Interviewer: The target is phage antitermination protein Q from Acinetobacter, or possibly one domain of it. The site is mostly helical, with hydrophobic patches beside acidic residues.

Target sequence: MSTTTARPHFSVAIDWKQRDIEQWLEQYGAWLLIGCRYENLGANSIMGKLLDMAQGVKSDNRRRALPRCNITDDEAEAIEALVKHISQTETPKAQKWVQIVVNYHIDGMSEETIAHRYNMSRFAVTRDKMNGIIRIVSKHSFLRSRLID

Starting minibinder, 63 residues: HHGHYYLPDDLSPEEKARIRKTLRRFRIIVRFRQRKAGHAGDRAALRRLALFADIFEQLRPQV

Here is the predicted structure of the unmutated complex.
């Protein structure tokens, strides 16, 4: 007989009740921005940045306003594991809603920008984002949402 | 054709601990970026991210 599905490790890795899911995703987006902006760096630049961080030399990445980030690396890892799990297990229909949730809450895109990117009305973006959040918290009982509290 | 990457021999234990923390952060960021690039079919981004992943994995056992 098949056993009950094992609870994903990330579901108990952190205290998910500290924040609603919208706040967790926004904090993860901030964490990604504050981390390392390395997409266009060569290997020598990455090595230099690692050594500067190890020696306590401050990076000049603070020239523009950065979002405030109040999560730990453990929390960021748990959020990444959750987002990966959702990406791997959602139906094709819900994947569109989840992509819009990611674009809005993690990437920080406005609903207007998302609407242009996907050739949607702003109303449809709002609806699909809300459907995505509701779906996520309905399937993951350890999560909270501002939409259903 | 990834190079071989080595950290300086004279790092203090405190410096090594900070590098370990930074490498953990980079691995998480790379995993997220690889998933997004793969979903988008962005081959150039995937090649750059593979280089970064190789560098980080070479450095990890050195600290």
């Amino acid at each position: 007989m098949s056993t009950t599905t094992a609870r994903p490790h990330f579901s108990v890795a952190i205290d998910w009740k500290q924040r609603d899911i919208e706040q967790w995703l926004e904090q993860y987006g901030a964490w990604l921005l504050i981390g390392c902006r390395y997409e266009n760096l060569g290997a020598n630049s990455i090595m230099g940045k690692l050594l500067d961080m190890a020696q306590g030399v401050k990076s000049d990445n603070r020239r523009r306003a950065l979002p405030r980030c109040n999560i730990t690396d453990d929390e960021a890892e748990a959020i990444e594991a959750l987002v990966k799990h959702i990406s791997q297990t959602e139906t094709p229909k819900a994947q569109k809603w989840v992509q819009i949730v990611v674009n809005y809450h993690i990437d920080g895109m406005s609903e207007e920008t998302i609407a242009h990117r996907y050739n949607m009305s702003r109303f449809a973006v709002t609806r699909d984002k809300m459907n995505g959040i509701i779906r996520i918290v309905s399937k993951h009982s350890f999560l909270r949402s501002r939409l259903i509290d | 054709h990834h190079g071989h990457y080595y950290l300086p021999d004279d790092l203090s234990p405190e410096e090594k601990a900070r590098i370990r923390k930074t490498l953990r952060r980079f691995r998480i960021i790379v995993r997220f970026r690889q998933r997004k690039a793969g979903h988008a079919g962005d081959r150039a981004a995937l090649r750059r991210l593979a280089l970064f992943a190789d560098i980080f994995e070479q450095l990890r056992p050195q600290v």

How do they meet?

Designer: The binder's first helix lies against target W31, L32 and the acidic stretch from D73 to E80, while its second meets target I46 and M47. All structures and outcomes here come from computation, not experiment. Each variant is built on and compared with the incumbent, the best design so far.

Interviewer: Up, down, or flat: binding after H39W?

Designer: Up, by prediction. In the first helix, histidine only grazes target Q99, whereas tryptophan rests against S87, Q99 and V102. Its larger ring probably covers surface that histidine cannot reach. H39W is carried forward.

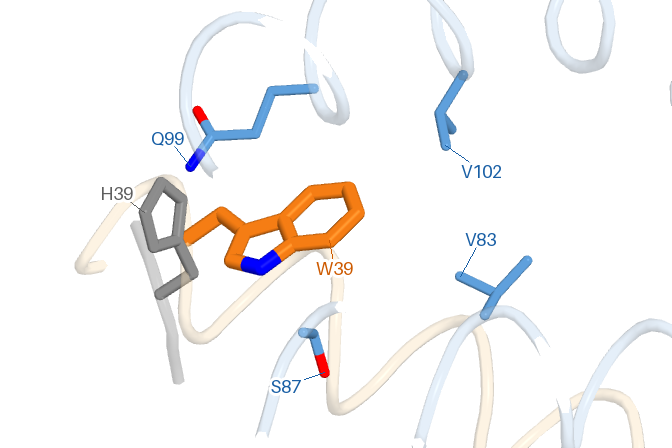
H39W near target V83, S87, Q99 and V102, with the old side chain gray, the new one orange and target residues blue. Each close-up shows one of several predicted models, with close polar atoms joined by dashes; some don't hold up in repeat predictions, and the text doesn't count them.

Interviewer: Is the T22S and F52A variant an improvement over the incumbent?

Designer: No, it's predicted to be on par. Binder T22 loses its packing with target L50, and F52, in the second helix, gives up L41 and I46. New contacts elsewhere on that helix may compensate. The incumbent stays.

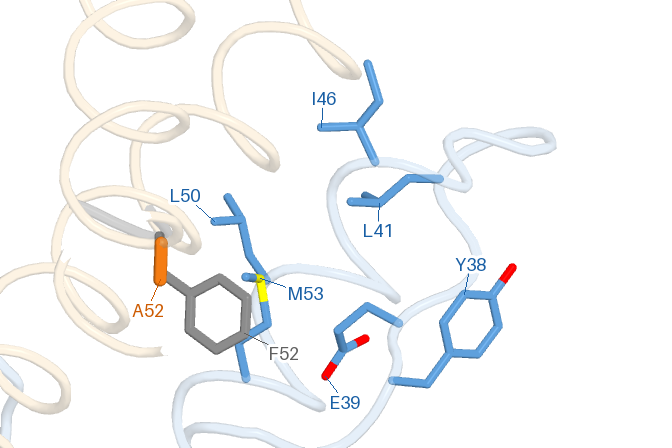
F52A with target L41, I46, L50 and M53.

Interviewer: Is R35I with F52A better, worse, or the same?

Designer: Far better in the predictions, and both are kept. Binder I35 forgoes arginine's salt bridge to target E80 but still lies against V83 and K84, whose hydrocarbon portions may suit it. The pose shifts, binder A52 meets target M53, and binder W39 adds target V98 and a hydrogen bond to Q95. Neither replacement can take sole credit.

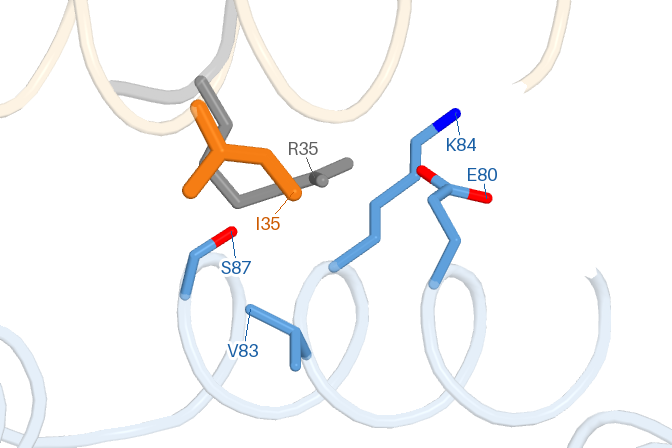
R35I with target E80, V83, K84 and S87.

Interviewer: How do R31L and F32L look for binding?

Designer: Poor; predicted binding deteriorates sharply, and no reliable pose emerges. In the incumbent, binder R31 forms salt bridges with target E77 and E80, while F32 nestles among target Y28, L32, V102 and I106. Losing the charge, the ring or both could be responsible.

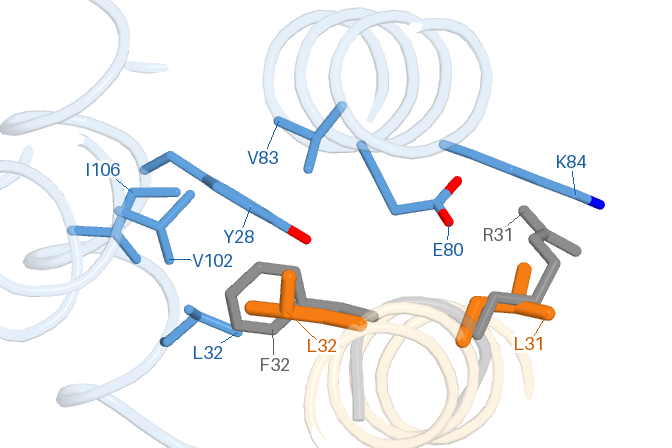
R31L and F32L with target Y28, L32, E80, V102 and I106.

Interviewer: Might the T22S and A52K variant be expected to bind more poorly?

Designer: No; binding should be similar. The old residues touch target M47 and M53 respectively, while neither new one holds a contact in the shifted pose. Those contacts seem dispensable, and the incumbent stands.

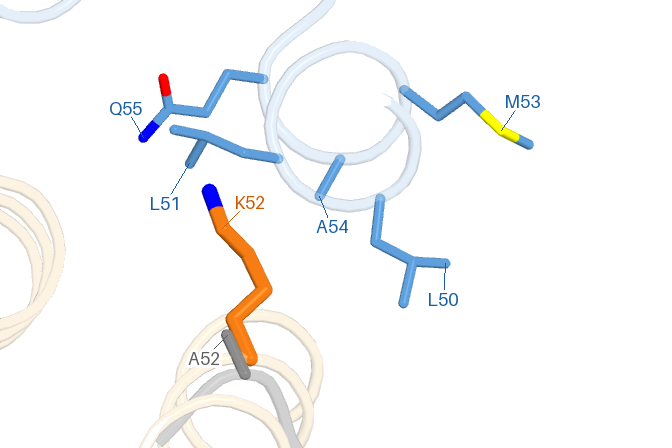
A52K with target L50, M53 and A54.

Interviewer: Up, down, or flat after F32V and R48E?

Designer: Far down, as modelled. Valine keeps target Y28 and L32 but loses V102 and I106, suggesting it is too short to span that patch. In the second helix, glutamate loses arginine's packing and backbone hydrogen bond with target M53. The pose also moves, and either replacement could contribute.

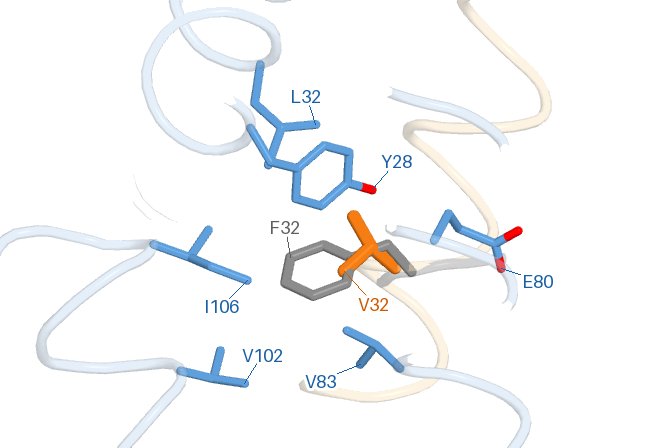
F32V with target Y28, L32, V102 and I106.

Interviewer: Is F26L with R48G an improvement?

Designer: No, its computed binding is on par, so neither is kept. Leucine in the first helix retains target L51 but not M47, and glycine gives up M53. A new hydrogen bond from binder R33 to the backbone of target A54 may offset this.

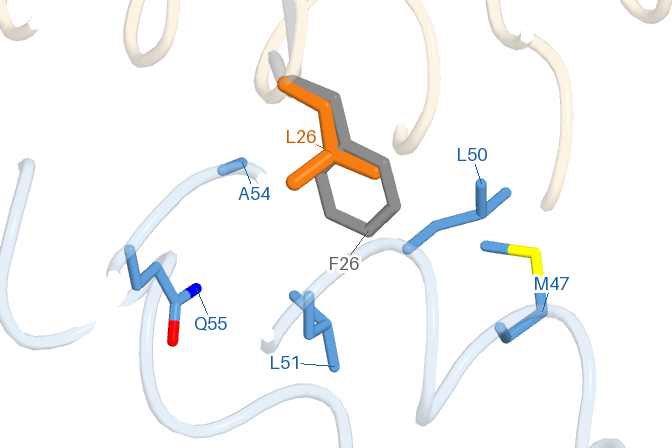
F26L with target M47, L50, L51 and A54.

Interviewer: Is I28Y with A52V better, worse, or the same?

Designer: Far worse by prediction, with no dependable placement of the binder. Its I28 had fitted between target W31, E77 and E80, and its A52 against M53. Tyrosine may be too bulky for that space, though valine's share is unknown.

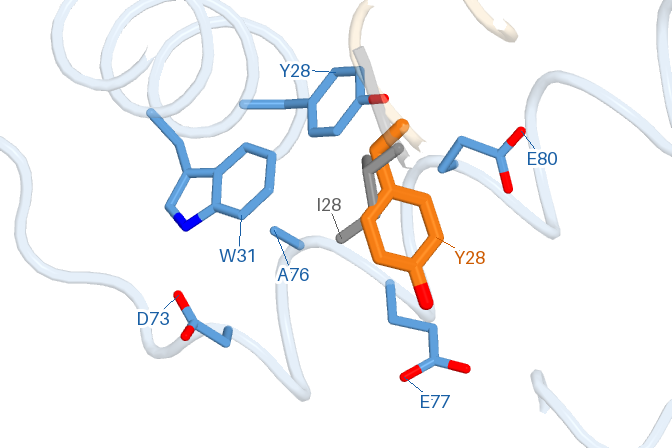
I28Y with target W31, E77 and E80.

Interviewer: How does I28L look on its own?

Designer: Poor; modelled binding deteriorates. Leucine still touches target W31 and E77 but loses E80, and binder R31 loses its salt bridge to E77. Since leucine and isoleucine are the same size, shape seems to matter: isoleucine branches closer to the backbone.

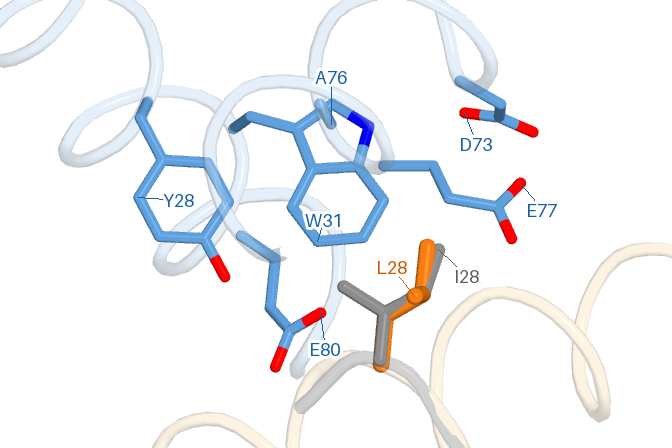
I28L with target W31, E77 and E80.

Interviewer: Might L23F with F56L bind more poorly?

Designer: No; similar binding is expected. Binder position 23 meets target M47 with either side chain. Leucine at 56 only brushes target L50, where phenylalanine had packed, while binder L59 picks up target I46. The incumbent is unchanged.

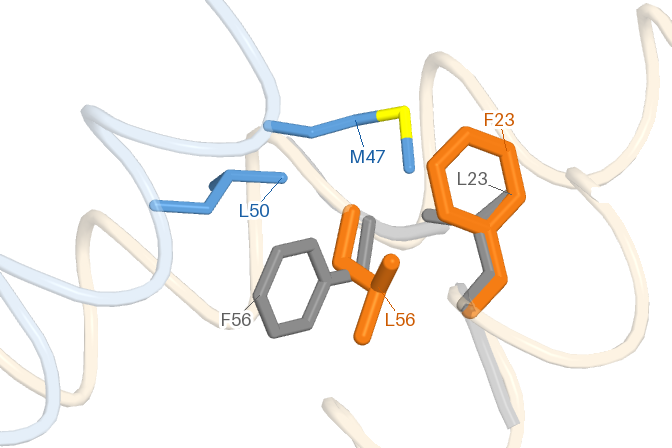
L23F and F56L with target M47 and L50.

Interviewer: Up, down, or flat after K21R and I28R?

Designer: Steeply down in the predictions, with no trustworthy pose. Binder K21 hardly reaches target D73, whereas I28 sits against W31, E77 and E80, making its replacement the likelier cause. Despite the nearby acids, a long, charged arginine may fit badly there.

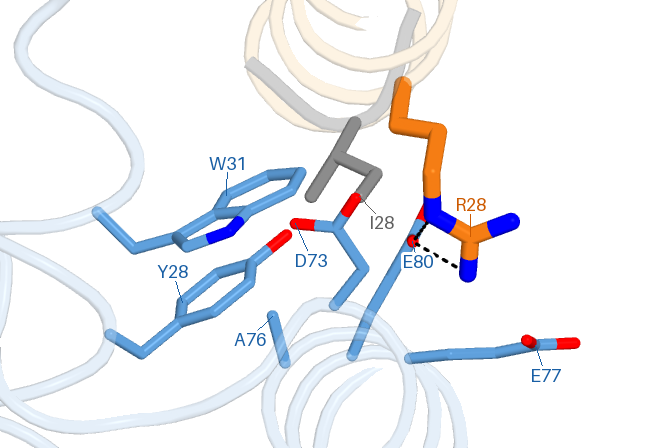
I28R with target W31, D73, E77 and E80.

Interviewer: Is the L49F variant an improvement?

Designer: No, it's predicted to be level and is not kept. This second-helix leucine touches target A54, while phenylalanine finds no lasting partner. Binder I29 gains target L32, perhaps balancing a minor loss.

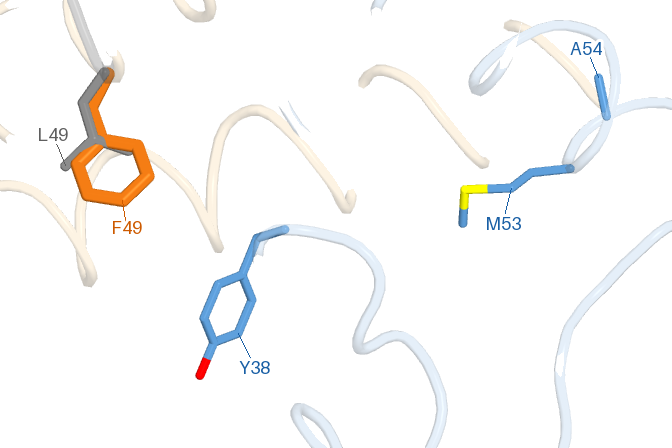
L49F with target Y38, M53 and A54.

Interviewer: Is R25I better, worse, or the same?

Designer: Worse, as computed. Binder R25 lies against target W31 and D73 and forms a salt bridge with the latter. Isoleucine keeps only W31, which suggests that packing alone cannot replace a positive charge beside this acidic stretch.

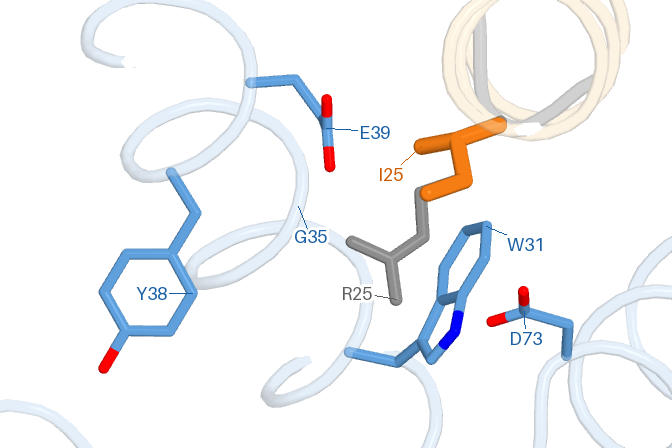
R25I with target W31, G35 and D73.

Interviewer: How does R25I look together with W39L?

Designer: Very poor; predicted binding falls a long way. The pose shifts, and neither new residue holds on to the target. Tryptophan had covered target S87, V98, Q99 and V102 and hydrogen-bonded to Q95. Because R25I alone costs less, losing that ring appears to add damage.

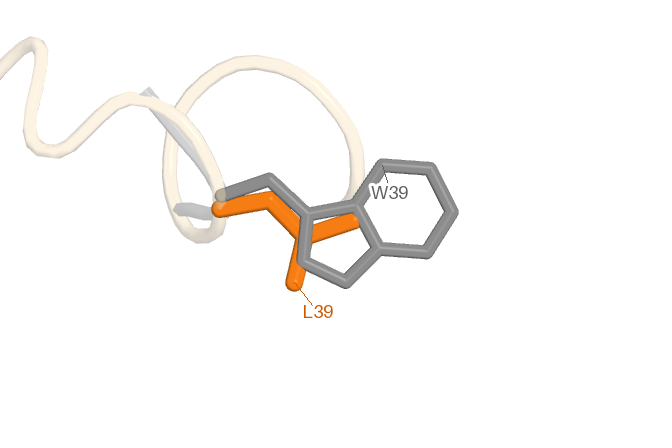
W39L, with the old binder laid onto the new pose and no target residue close enough to draw.

Interviewer: Might F26L with F56I be expected to bind more poorly?

Designer: No; it should bind better, and it becomes the incumbent. Binder L26 trades target M47 for C36, L50 and Q55 while keeping L51, and I56 preserves the contact with target L50. Binder T22 and R25 also reach target C36, though binder R31 loses both salt bridges. Closer hydrophobic packing may explain the gain, but F26L was neutral alongside R48G, so the credit stays with the pair.

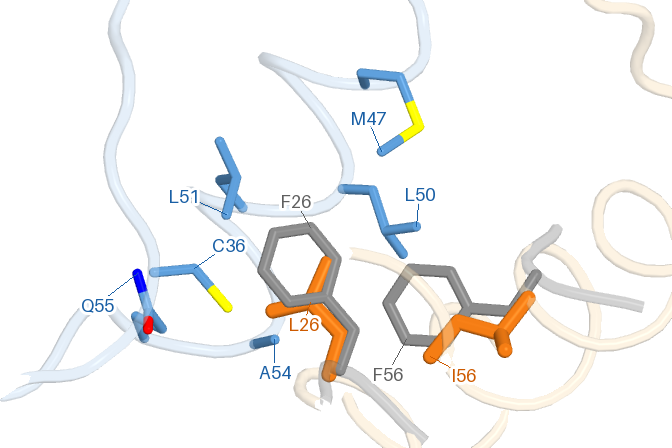
F26L and F56I with target C36, M47, L50, L51 and Q55.

Interviewer: Up, down, or flat after L23K and R33K?

Designer: Far down, by prediction. Lysine at 23 loses target M47, as do binder L7 and I19, so the charge may disrupt a hydrophobic cluster. Lysine at 33 still touches target A54 but lacks arginine's hydrogen bond to its backbone and the contact with Q55. The two effects cannot be separated.

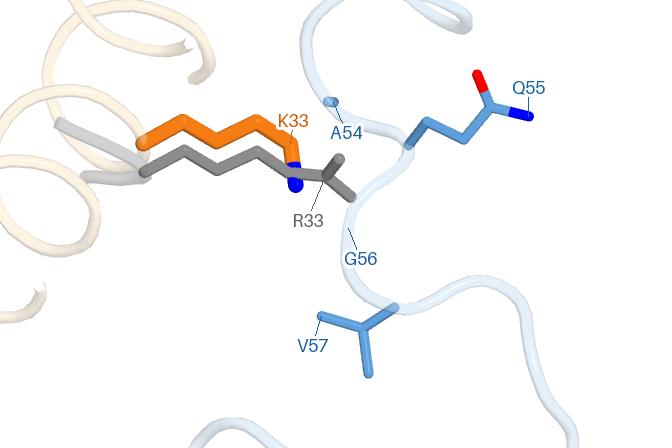
R33K with target A54, Q55 and G56.

Interviewer: Is I28T with W39L an improvement?

Designer: No, it's a large predicted step backward. Threonine keeps isoleucine's neighbors, target Y28, W31, E77 and E80, so those contacts explain little, though its polarity may hurt. Leucine touches only target Q95, giving up tryptophan's hydrogen bond and broad packing.

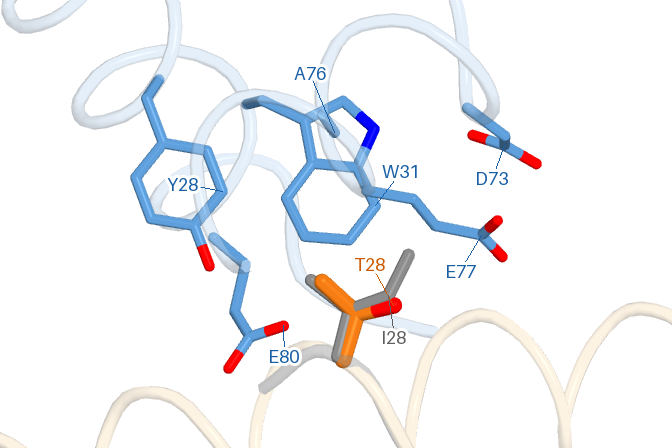
I28T with target Y28, W31, E77 and E80.

Interviewer: Is Y6Q with I28R better, worse, or the same?

Designer: Far worse as modelled, and the pose is too uncertain to read. Binder Y6, in a loop, only skims target I46, while I28 is seated among Y28, W31, E77 and E80. Suspicion again falls on arginine, although it never appears alone.

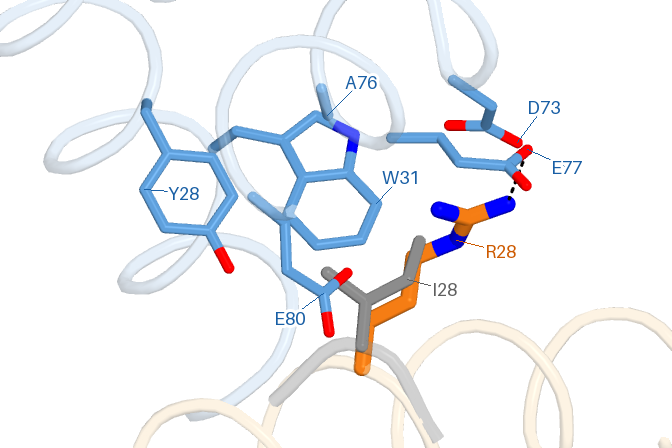
I28R with target Y28, W31, E77 and E80.

Interviewer: Which design ranks best overall?

Designer: The one carrying F26L, R35I, H39W, F52A and F56I. It is predicted to bind far better than the start, with a confidently modelled interface.

Final sequence: HHGHYYLPDDLSPEEKARIRKTLRRLRIIVRFRQIKAGWAGDRAALRRLALAADIIEQLRPQV

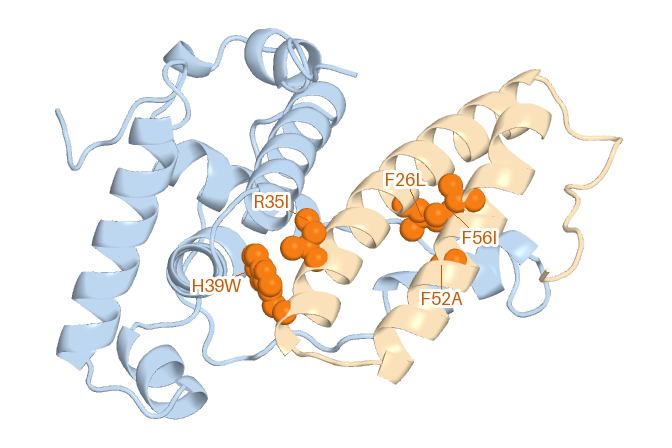
The final complex, with the target pale blue, the binder pale orange and side chains that differ from the start as orange spheres.

Interviewer: What does this target want from a binder?

Designer: The predictions favor a first helix with well-fitted hydrophobic side chains: isoleucine at 28 against target W31, phenylalanine at 32 spanning target Y28 to I106, and tryptophan at 39 beside target Q95 and V102. Leucines at 23 and 26 and isoleucine at 35 extend that face. Arginine at 25 pairs with target D73, and arginine at 33 reaches the backbone of target A54. The second helix seems more tolerant, with alanine at 52 and isoleucine at 56 meeting target M53 and L50.

The predictions argue against reshaping binder position 28, shrinking 39 or removing the charge at 25. On evidence from paired replacements only, they also discourage a smaller side chain at 32 and lysines at 23 and 33.